The target is human midkine.

Target sequence: VAKKKDKVKKGGPGSECAEWAWGPCTPSSKDCGVGFREGTCGAQTQRIRCRVPCNWKKEFGADCKYKFENWGACDGGTGTKVRQGTLKKARYNAQCQETIRVTKPCTPKTKAKAKAKKGKGKD

Starting minibinder sequence: GIMTYREVKEYAKRFYEFMREYEEAERSGDGLPYFTPEEEKEMYEFAEYIRWLLSDSDENTVFVLN

Structure prediction before any mutation:
């Protein structure tokens, strides 16, 4: 195998940019997608567009859809409320439980806060 | 965890905005880096997945990660 062509710019400065050194690609608005990277070559700098692959599937792994019933009443003793969900659809070969139960913290209703809000309507 | 319908809709909105930007850049021909065929395929497959998440769903639908 030939000894790769030797240094082609051993004595000639002029156009010495034979190899650009590129920095990392920085996406413009998200964790991925189109962005820019900066490069240097001798005294010159340049910014070019590039892209970073998106890994959308790792952010979303839901293969089971459930239809939830309304929340039950807030249990003053436990400070929690419960709703049950029944499997609505499963994506191909997904292993989905037929029912699920979700528990959430809550506070028993009082009128003082709703009365003082004057229709602020925050939930 | 779980995801609510509202959360999925919000993410879908952002994803569709990204797709529009990508397609506009391709149309303009301004030299933007394009995706490899594999990356483009992945993007459109994810679009179909999002469509499945939203199909026949409403505020009472939740999505559970397996």
């Amino acid at each position: 195998v030939a000894k790769k062509k030797d240094k082609v710019k051993k004595g000639g400065p002029g156009s010495e940019c034979a190899e650009w050194a590129w920095g990392p690609c920085t996406p413009s608005s998200k964790d991925c997608g189109v962005g820019f990277r900066e490069g240097t070559c001798g005294a010159q700098t340049q910014r070019i567009r590039c892209r970073v692959p998106c890994n959308w599937k790792k952010e979303f792994g839901a293969d089971c859809k459930y239809k939830f019933e309304n929340w039950g009443a807030c249990d003053g003793g436990t400070g929690t409320k419960v709703r049950q969900g029944t499997l609505k659809k499963a994506r191909y070969n997904a292993q989905c439980q037929e029912t699920i139960r979700v528990t959430k913290p809550c506070t028993p209703k009082t009128k003082a806060k709703a009365k003082a809000k004057k229709g602020k309507g925050k939930d | 965890g779980i995801m609510t319908y509202r959360e999925v809709k919000e993410y879908a909105k952002r994803f569709y905005e990204f797709m529009r930007e990508y397609e506009e850049a391709e149309r303009s021909g301004d030299g933007l880096p394009y995706f490899t065929p594999e990356e483009e395929k992945e993007m459109y497959e994810f679009a179909e997945y999002i469509r499945w998440l939203l199909s026949d769903s409403d505020e009472n639908t939740v999505f559970v990660l397996n």

All structures and effects on binding described here are computed estimates, and none has been tested by experiment.

What happens with L53M, in the binder's second helix, where the leucine rests against target F60? The mutation is predicted to be tolerated, with no clear gain, so the starting design remains the parent. Methionine still meets F60, and its backbone forms a hydrogen bond to target K65. One hydrophobic side chain probably stands in for the other.

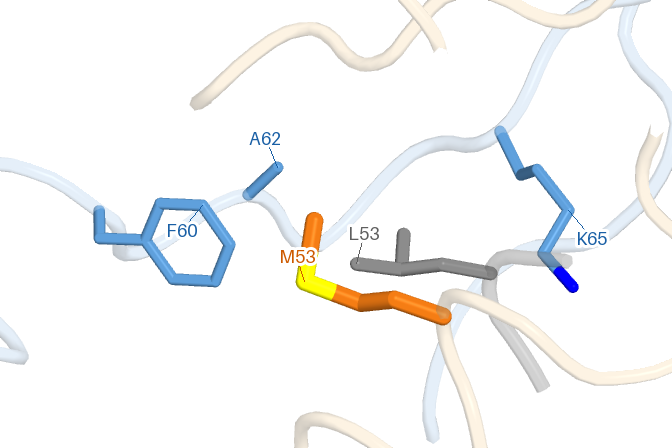
Close-up of L53M, with the old side chain in gray, the new one in orange, and target residues F60, A62 and K65 in blue. Throughout, dashed lines are the polar contacts of just the one model drawn; the description keeps to bonds found in a majority of the models.

How does the loop between the binder's helices respond to P33L+F35M, given that P33 has no lasting contact and F35 lies against target R51? This variant comes out behind in the prediction and is dropped. It cannot be placed reliably on midkine, so its contacts are unknown. Losing an aromatic ring beside arginine might matter, but neither mutation can be singled out.

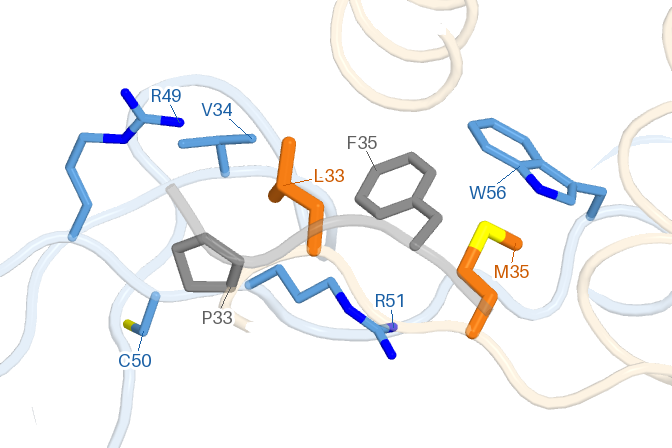
P33L+F35M is shown with target V34, R49, C50, R51 and W56.

What about S28R, at a first-helix serine that makes no regular contact with midkine? It is predicted to be slightly advantageous and becomes the parent. The arginine finds no stable partner either, although binder Y11 gains a hydrogen bond to the backbone of target N55. Contacts at position 28 do not explain the gain.

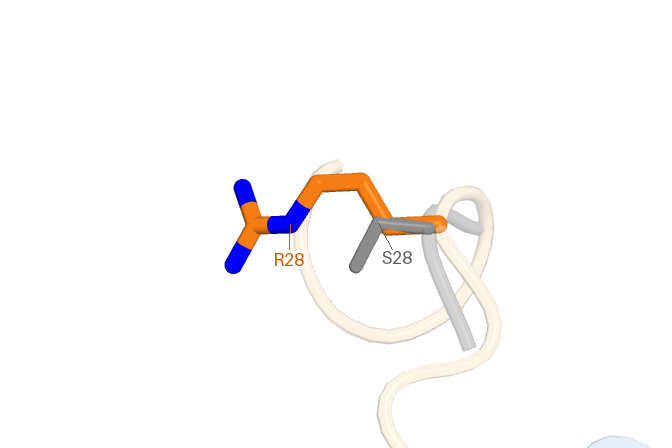
S28R is shown with the old binder overlaid on the new pose and no target residue near enough to draw.

Near the binder's C-terminus, L65 touches target A62, so what does the polar replacement L65N do? The prediction is essentially unchanged, and the parent stays. Asparagine sits against target G61 and the binder shifts. Its R14 reaches target K30, while its E21 loses a salt bridge to target R51, so gains and losses may cancel.

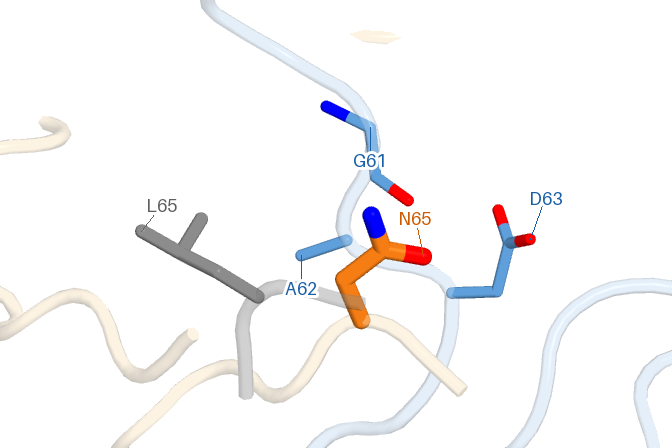
L65N is shown with target G61, A62 and D63.

What if the leucines touching target F60 and A62 change together, in L53M+L65N? On this parent the pair is predicted to destabilize the complex, and it is not kept. M53 stays on F60 and N65 hydrogen-bonds to the backbone of target G61, but the binder moves, and its Y11, F18 and E21 lose contacts. L65N alone incurs those losses too, so they do not account for the difference.

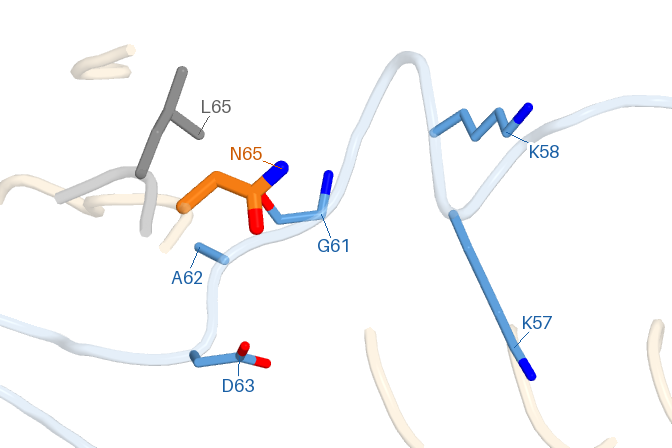
L65N, from the double mutant, appears with target K57, K58, G61, A62 and D63.

What comes of F18L+T36V, where first-helix F18 rests on target P53 and W56, and loop residue T36 only grazes target W22, G23 and R37? The prediction is about level, and the parent is retained. The binder shifts, with L18 meeting target K30, C32 and W56, and V36 meeting target R51. Binder R14 gains a salt bridge to target D31, while binder E21 and E42 lose theirs, perhaps an even trade.

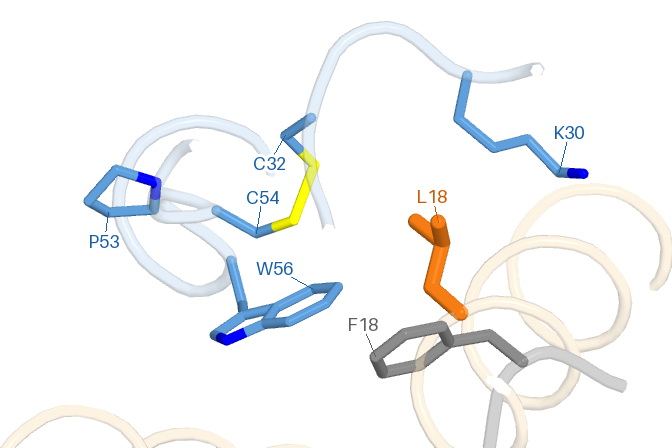
F18L is shown with target K30, C32, P53, C54 and W56.

How does L32E+F46H+V64A+L65N fare? Loop residue L32 touches target V8, W22 and I48, and second-helix F46 touches target K57, K58 and F60. In the binder's strand, V64 pairs with target C64 and leans on Y66, while its neighbor L65 meets target A62. The variant comes out slightly ahead in the prediction, and all four mutations carry forward.

E32 keeps only I48, and H46 lies against target W56 and F60. A64 retains its partners and adds backbone pairing with target D63, while N65 hydrogen-bonds to the backbone of target G61 and D63. Extended bonding at the strand's end may help in this combination, though no mutation can be credited alone.

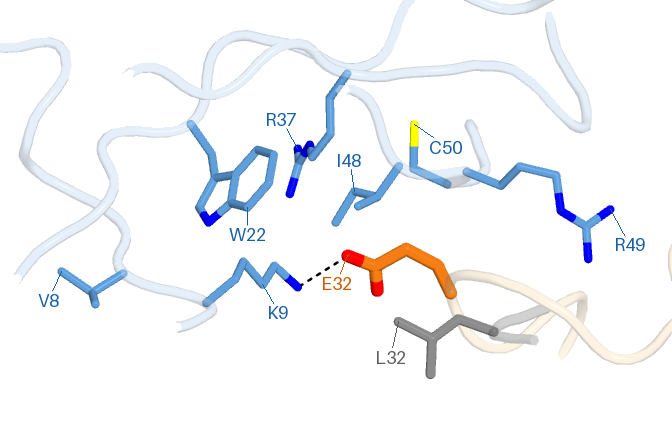
L32E is shown with target residues including V8, W22 and I48.

What does F18E+P33L+E48R do, when F18 lies against target G33 and W56, and neither P33 nor second-helix E48 has a regular partner? It is predicted to stabilize the complex slightly and becomes the parent. E18 keeps W56, L33 reaches target V34, R49, C50 and R51, and R48 remains unengaged. Binder Y11 also picks up target W56. The added loop contacts may contribute, but P33L was also in the disfavored pair with F35M, so any benefit cannot be assigned to it alone.

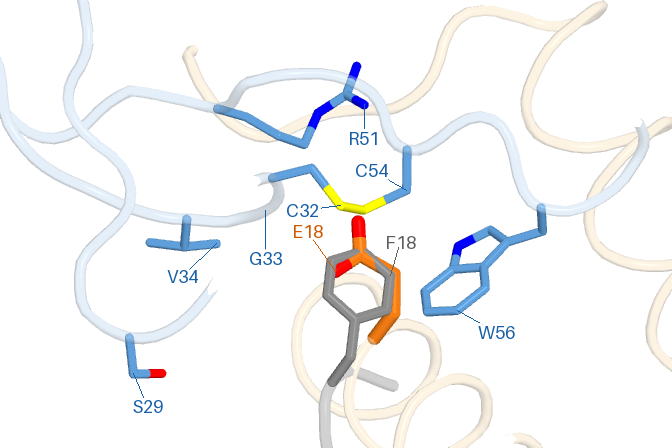
F18E appears with target residues including G33, C54 and W56.

Binder L33 now lies on target V34 and R49 through R51, binder Y34 brushes target R51, and N65 bonds to the backbone of target G61 and D63. What follows from L33P+Y34P+N65L? It is predicted to be damaging and is set aside. Neither proline holds a contact, and L65 touches G61 and D63 without the hydrogen bonds, which its side chain cannot make. Either loss could matter, as could the stiffness of consecutive prolines.

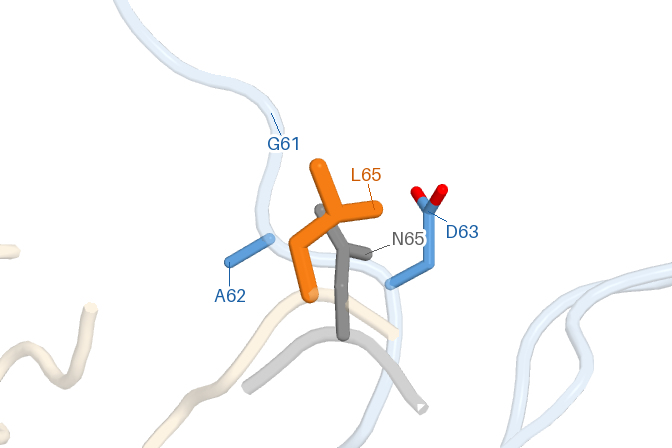
N65L is shown with target G61, A62 and D63.

What about E18F+Y49R+S55E? Binder E18 touches target W56, and second-helix Y49 rests against target F60 and R91 while hydrogen-bonding to the backbone of A62. Binder S55, in the following loop, bonds through its backbone to target K65. The variant comes out behind in the prediction, so the parent stands. F18 meets target P53 and E55 keeps the backbone bond, but R49 gives up the tyrosine's contacts and puts a positive charge near R91. Repulsion is a plausible cause, though it is not isolated here.

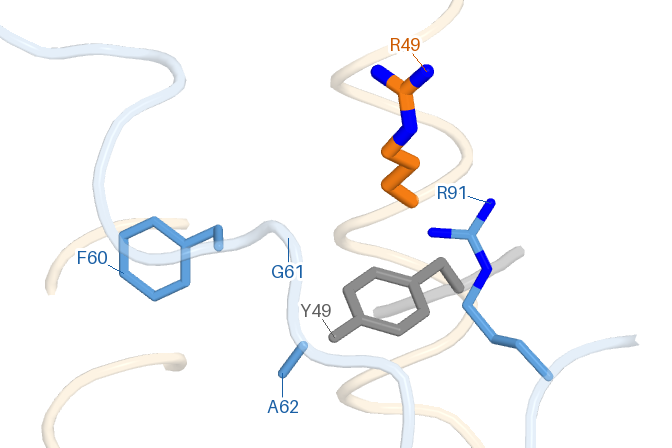
Y49R is shown with target F60, G61, A62 and R91.

How does the complex respond to L53M+S57A, where L53 touches target F60, and both its backbone and loop residue S57 hydrogen-bond to target K65? The pair is predicted to be advantageous and becomes the parent. M53 settles against target G61 and A62, while A57 only brushes target K88. Binder M3 also reaches G61, and binder Y49 gains a hydrogen bond to target D63. Flexible methionine may fit these small target residues well here. Since L53M gave no gain earlier, the benefit probably involves S57A or the mutations acquired since.

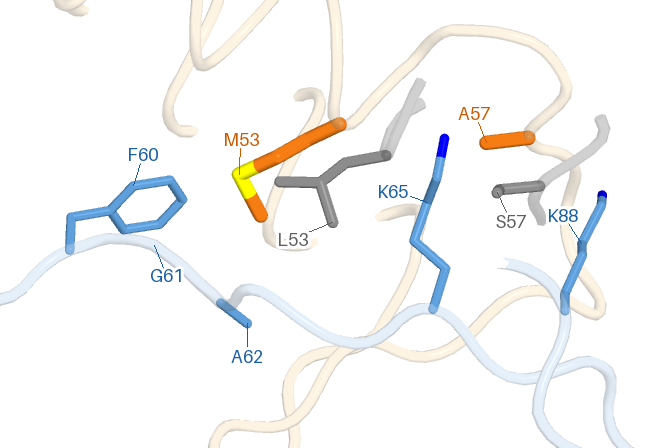
L53M+S57A appears with target F60, G61, A62, K65 and K88.

In this parent, the backbone of binder Y34 hydrogen-bonds to target R37, so what does Y34E do? It is predicted to destabilize the complex and is dropped. The backbone bond switches to target R51, binder E18 loses target P53 and C54, and binder R28 comes near the like-charged target R49. The loop may be rearranging at the first helix's expense.

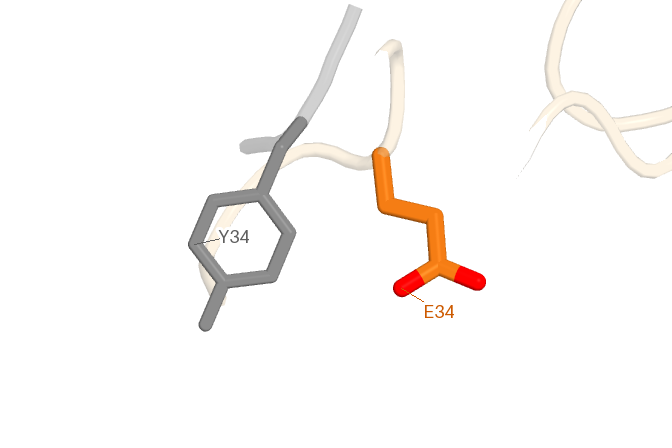
Y34E is shown with the old binder overlaid on the new pose and no target residue within drawing range.

And Y34E+S55N, which changes the same R37-bonded tyrosine along with a serine whose backbone and side chain both bond to target K65? This pair is predicted to be tolerated, without displacing the parent. E34 keeps the backbone bond to R37 and forms a salt bridge with target R51, while binder N55 retains only the backbone bond to K65. Glutamate seems acceptable when the loop stays on R37, though the contacts do not show how S55N would bring that about.

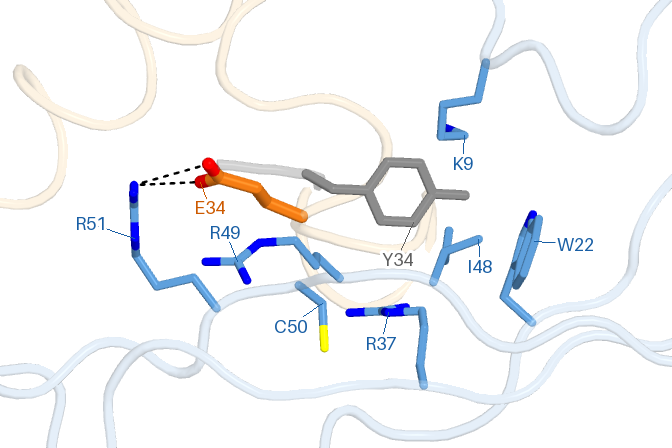
Y34E, from the double mutant, appears with target residues including R37, R49 and R51.

What if that tyrosine, with its backbone bond to target R37, becomes aliphatic in Y34L? The variant comes out behind in the prediction and is not kept. L34 has no lasting contact, and binder M3 loses target G61 and A62. New salt bridges from binder E21 to target R49 and R51 apparently do not compensate. Tyrosine may help position the loop, since both single replacements lose the R37 bond.

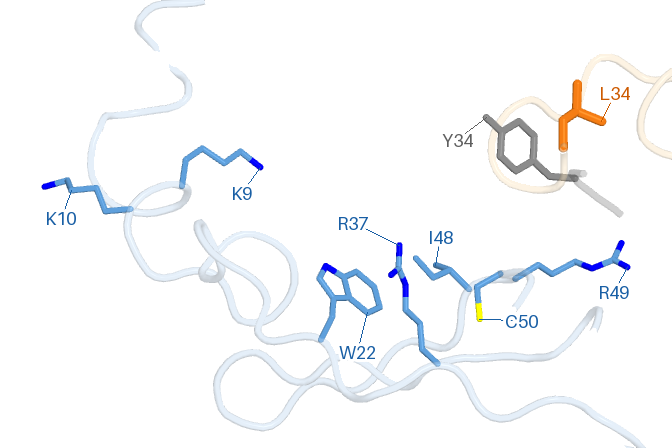
Y34L is shown with target residues including W22, R37 and R49.

Second-helix W52 touches target D63, K65, K89, A90 and R91, and its backbone bonds to K65. What is the effect of W52Q? It is predicted to be severely damaging and is discarded. No dependable arrangement of the complex emerges. The broad indole ring probably covers the aliphatic parts of the lysine and arginine side chains in a way glutamine cannot.

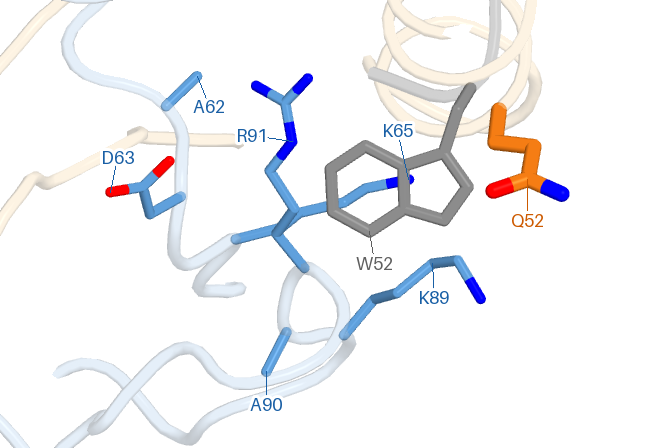
W52Q is shown with target A62, D63, K65, K89, A90 and R91.

Where does Y11L+A64Q lead, given that first-helix Y11 rests on target F60, and A64 pairs with target C64 while touching Y66? It falls far behind in the prediction, and the parent stays. The binder's placement is too uncertain to read contacts from. Glutamine may crowd a strand position that accepts valine and alanine, or leucine may be a poorer partner for F60, and the two effects cannot be separated.

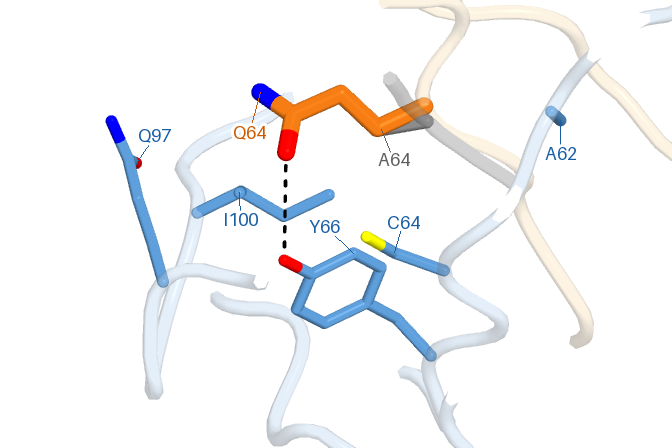
A64Q appears with target A62, C64, Y66, Q97 and I100.

What happens with H46N, at a second-helix histidine that now only grazes target F60? It is predicted to destabilize the complex greatly and is rejected. N46 touches target W56, while binder M3 loses target A62, and binder R14 and E18 lose contacts with target N55. The local contacts do not explain so large an effect. A ring here, whether phenylalanine or histidine, may help hold the helices in position.

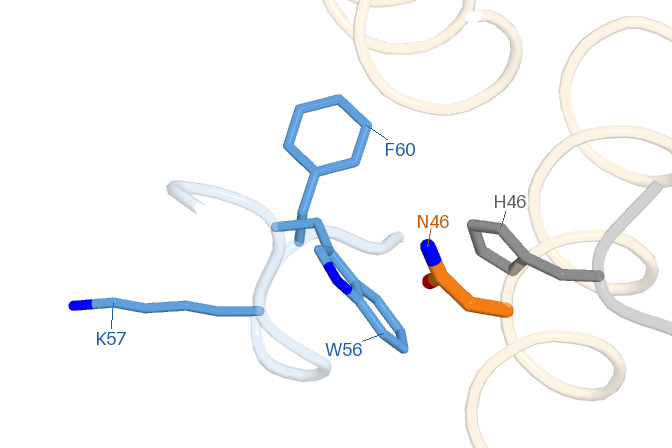
H46N is shown with target W56, K57 and F60.

The best design is therefore the parent established by L53M+S57A, carrying F18E+S28R+L32E+P33L+F46H+E48R+L53M+S57A+V64A+L65N. It comes out far ahead of the start in the prediction, with moderate confidence in its modeled interface.

Final sequence: GIMTYREVKEYAKRFYEEMREYEEAERRGDGELYFTPEEEKEMYEHARYIRWMLSDADENTVFANN

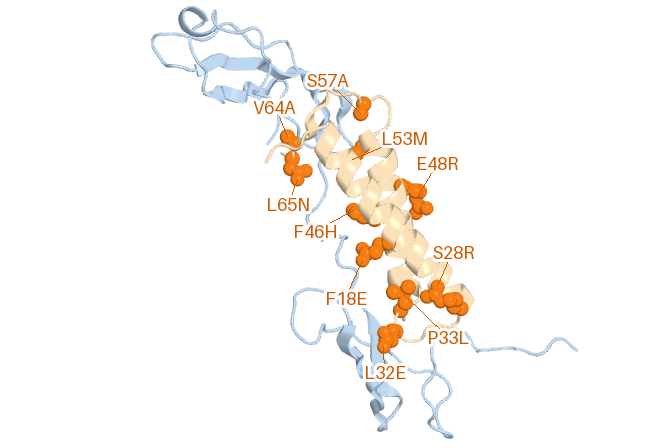
The whole final complex is shown with midkine in pale blue, the binder in pale orange, and side chains that differ from the start as orange spheres.

What, then, does midkine want from a binder? The predictions favor aromatic and hydrophobic side chains over target W56 and F60 through A62. Binder F15, F35 and M43 cover W56, while M3, Y11 and M53 cover the second patch. Beside target R91 they favor binder Y49 and especially W52, and at binder position 46 they strongly prefer histidine to asparagine.

They also favor backbone pairing of binder N60, V62 and A64 with target F68, Y66 and C64, with a compact side chain at binder position 64. Polar side chains at binder positions 18 and 65 can bond to the target's backbone, although both were adopted only in combinations. The connecting loop does best with the backbone of position 34 held against target R37.

The changes to avoid are removing the rings at binder positions 46 and 52, and replacing Y34 alone with leucine or glutamate. Combined mutations also caution against a positive charge at 49, a long side chain at 64, and the loss of aromatics at 11 or 35. Although the site is rich in lysine and arginine, extra salt bridges do not reliably improve predicted binding.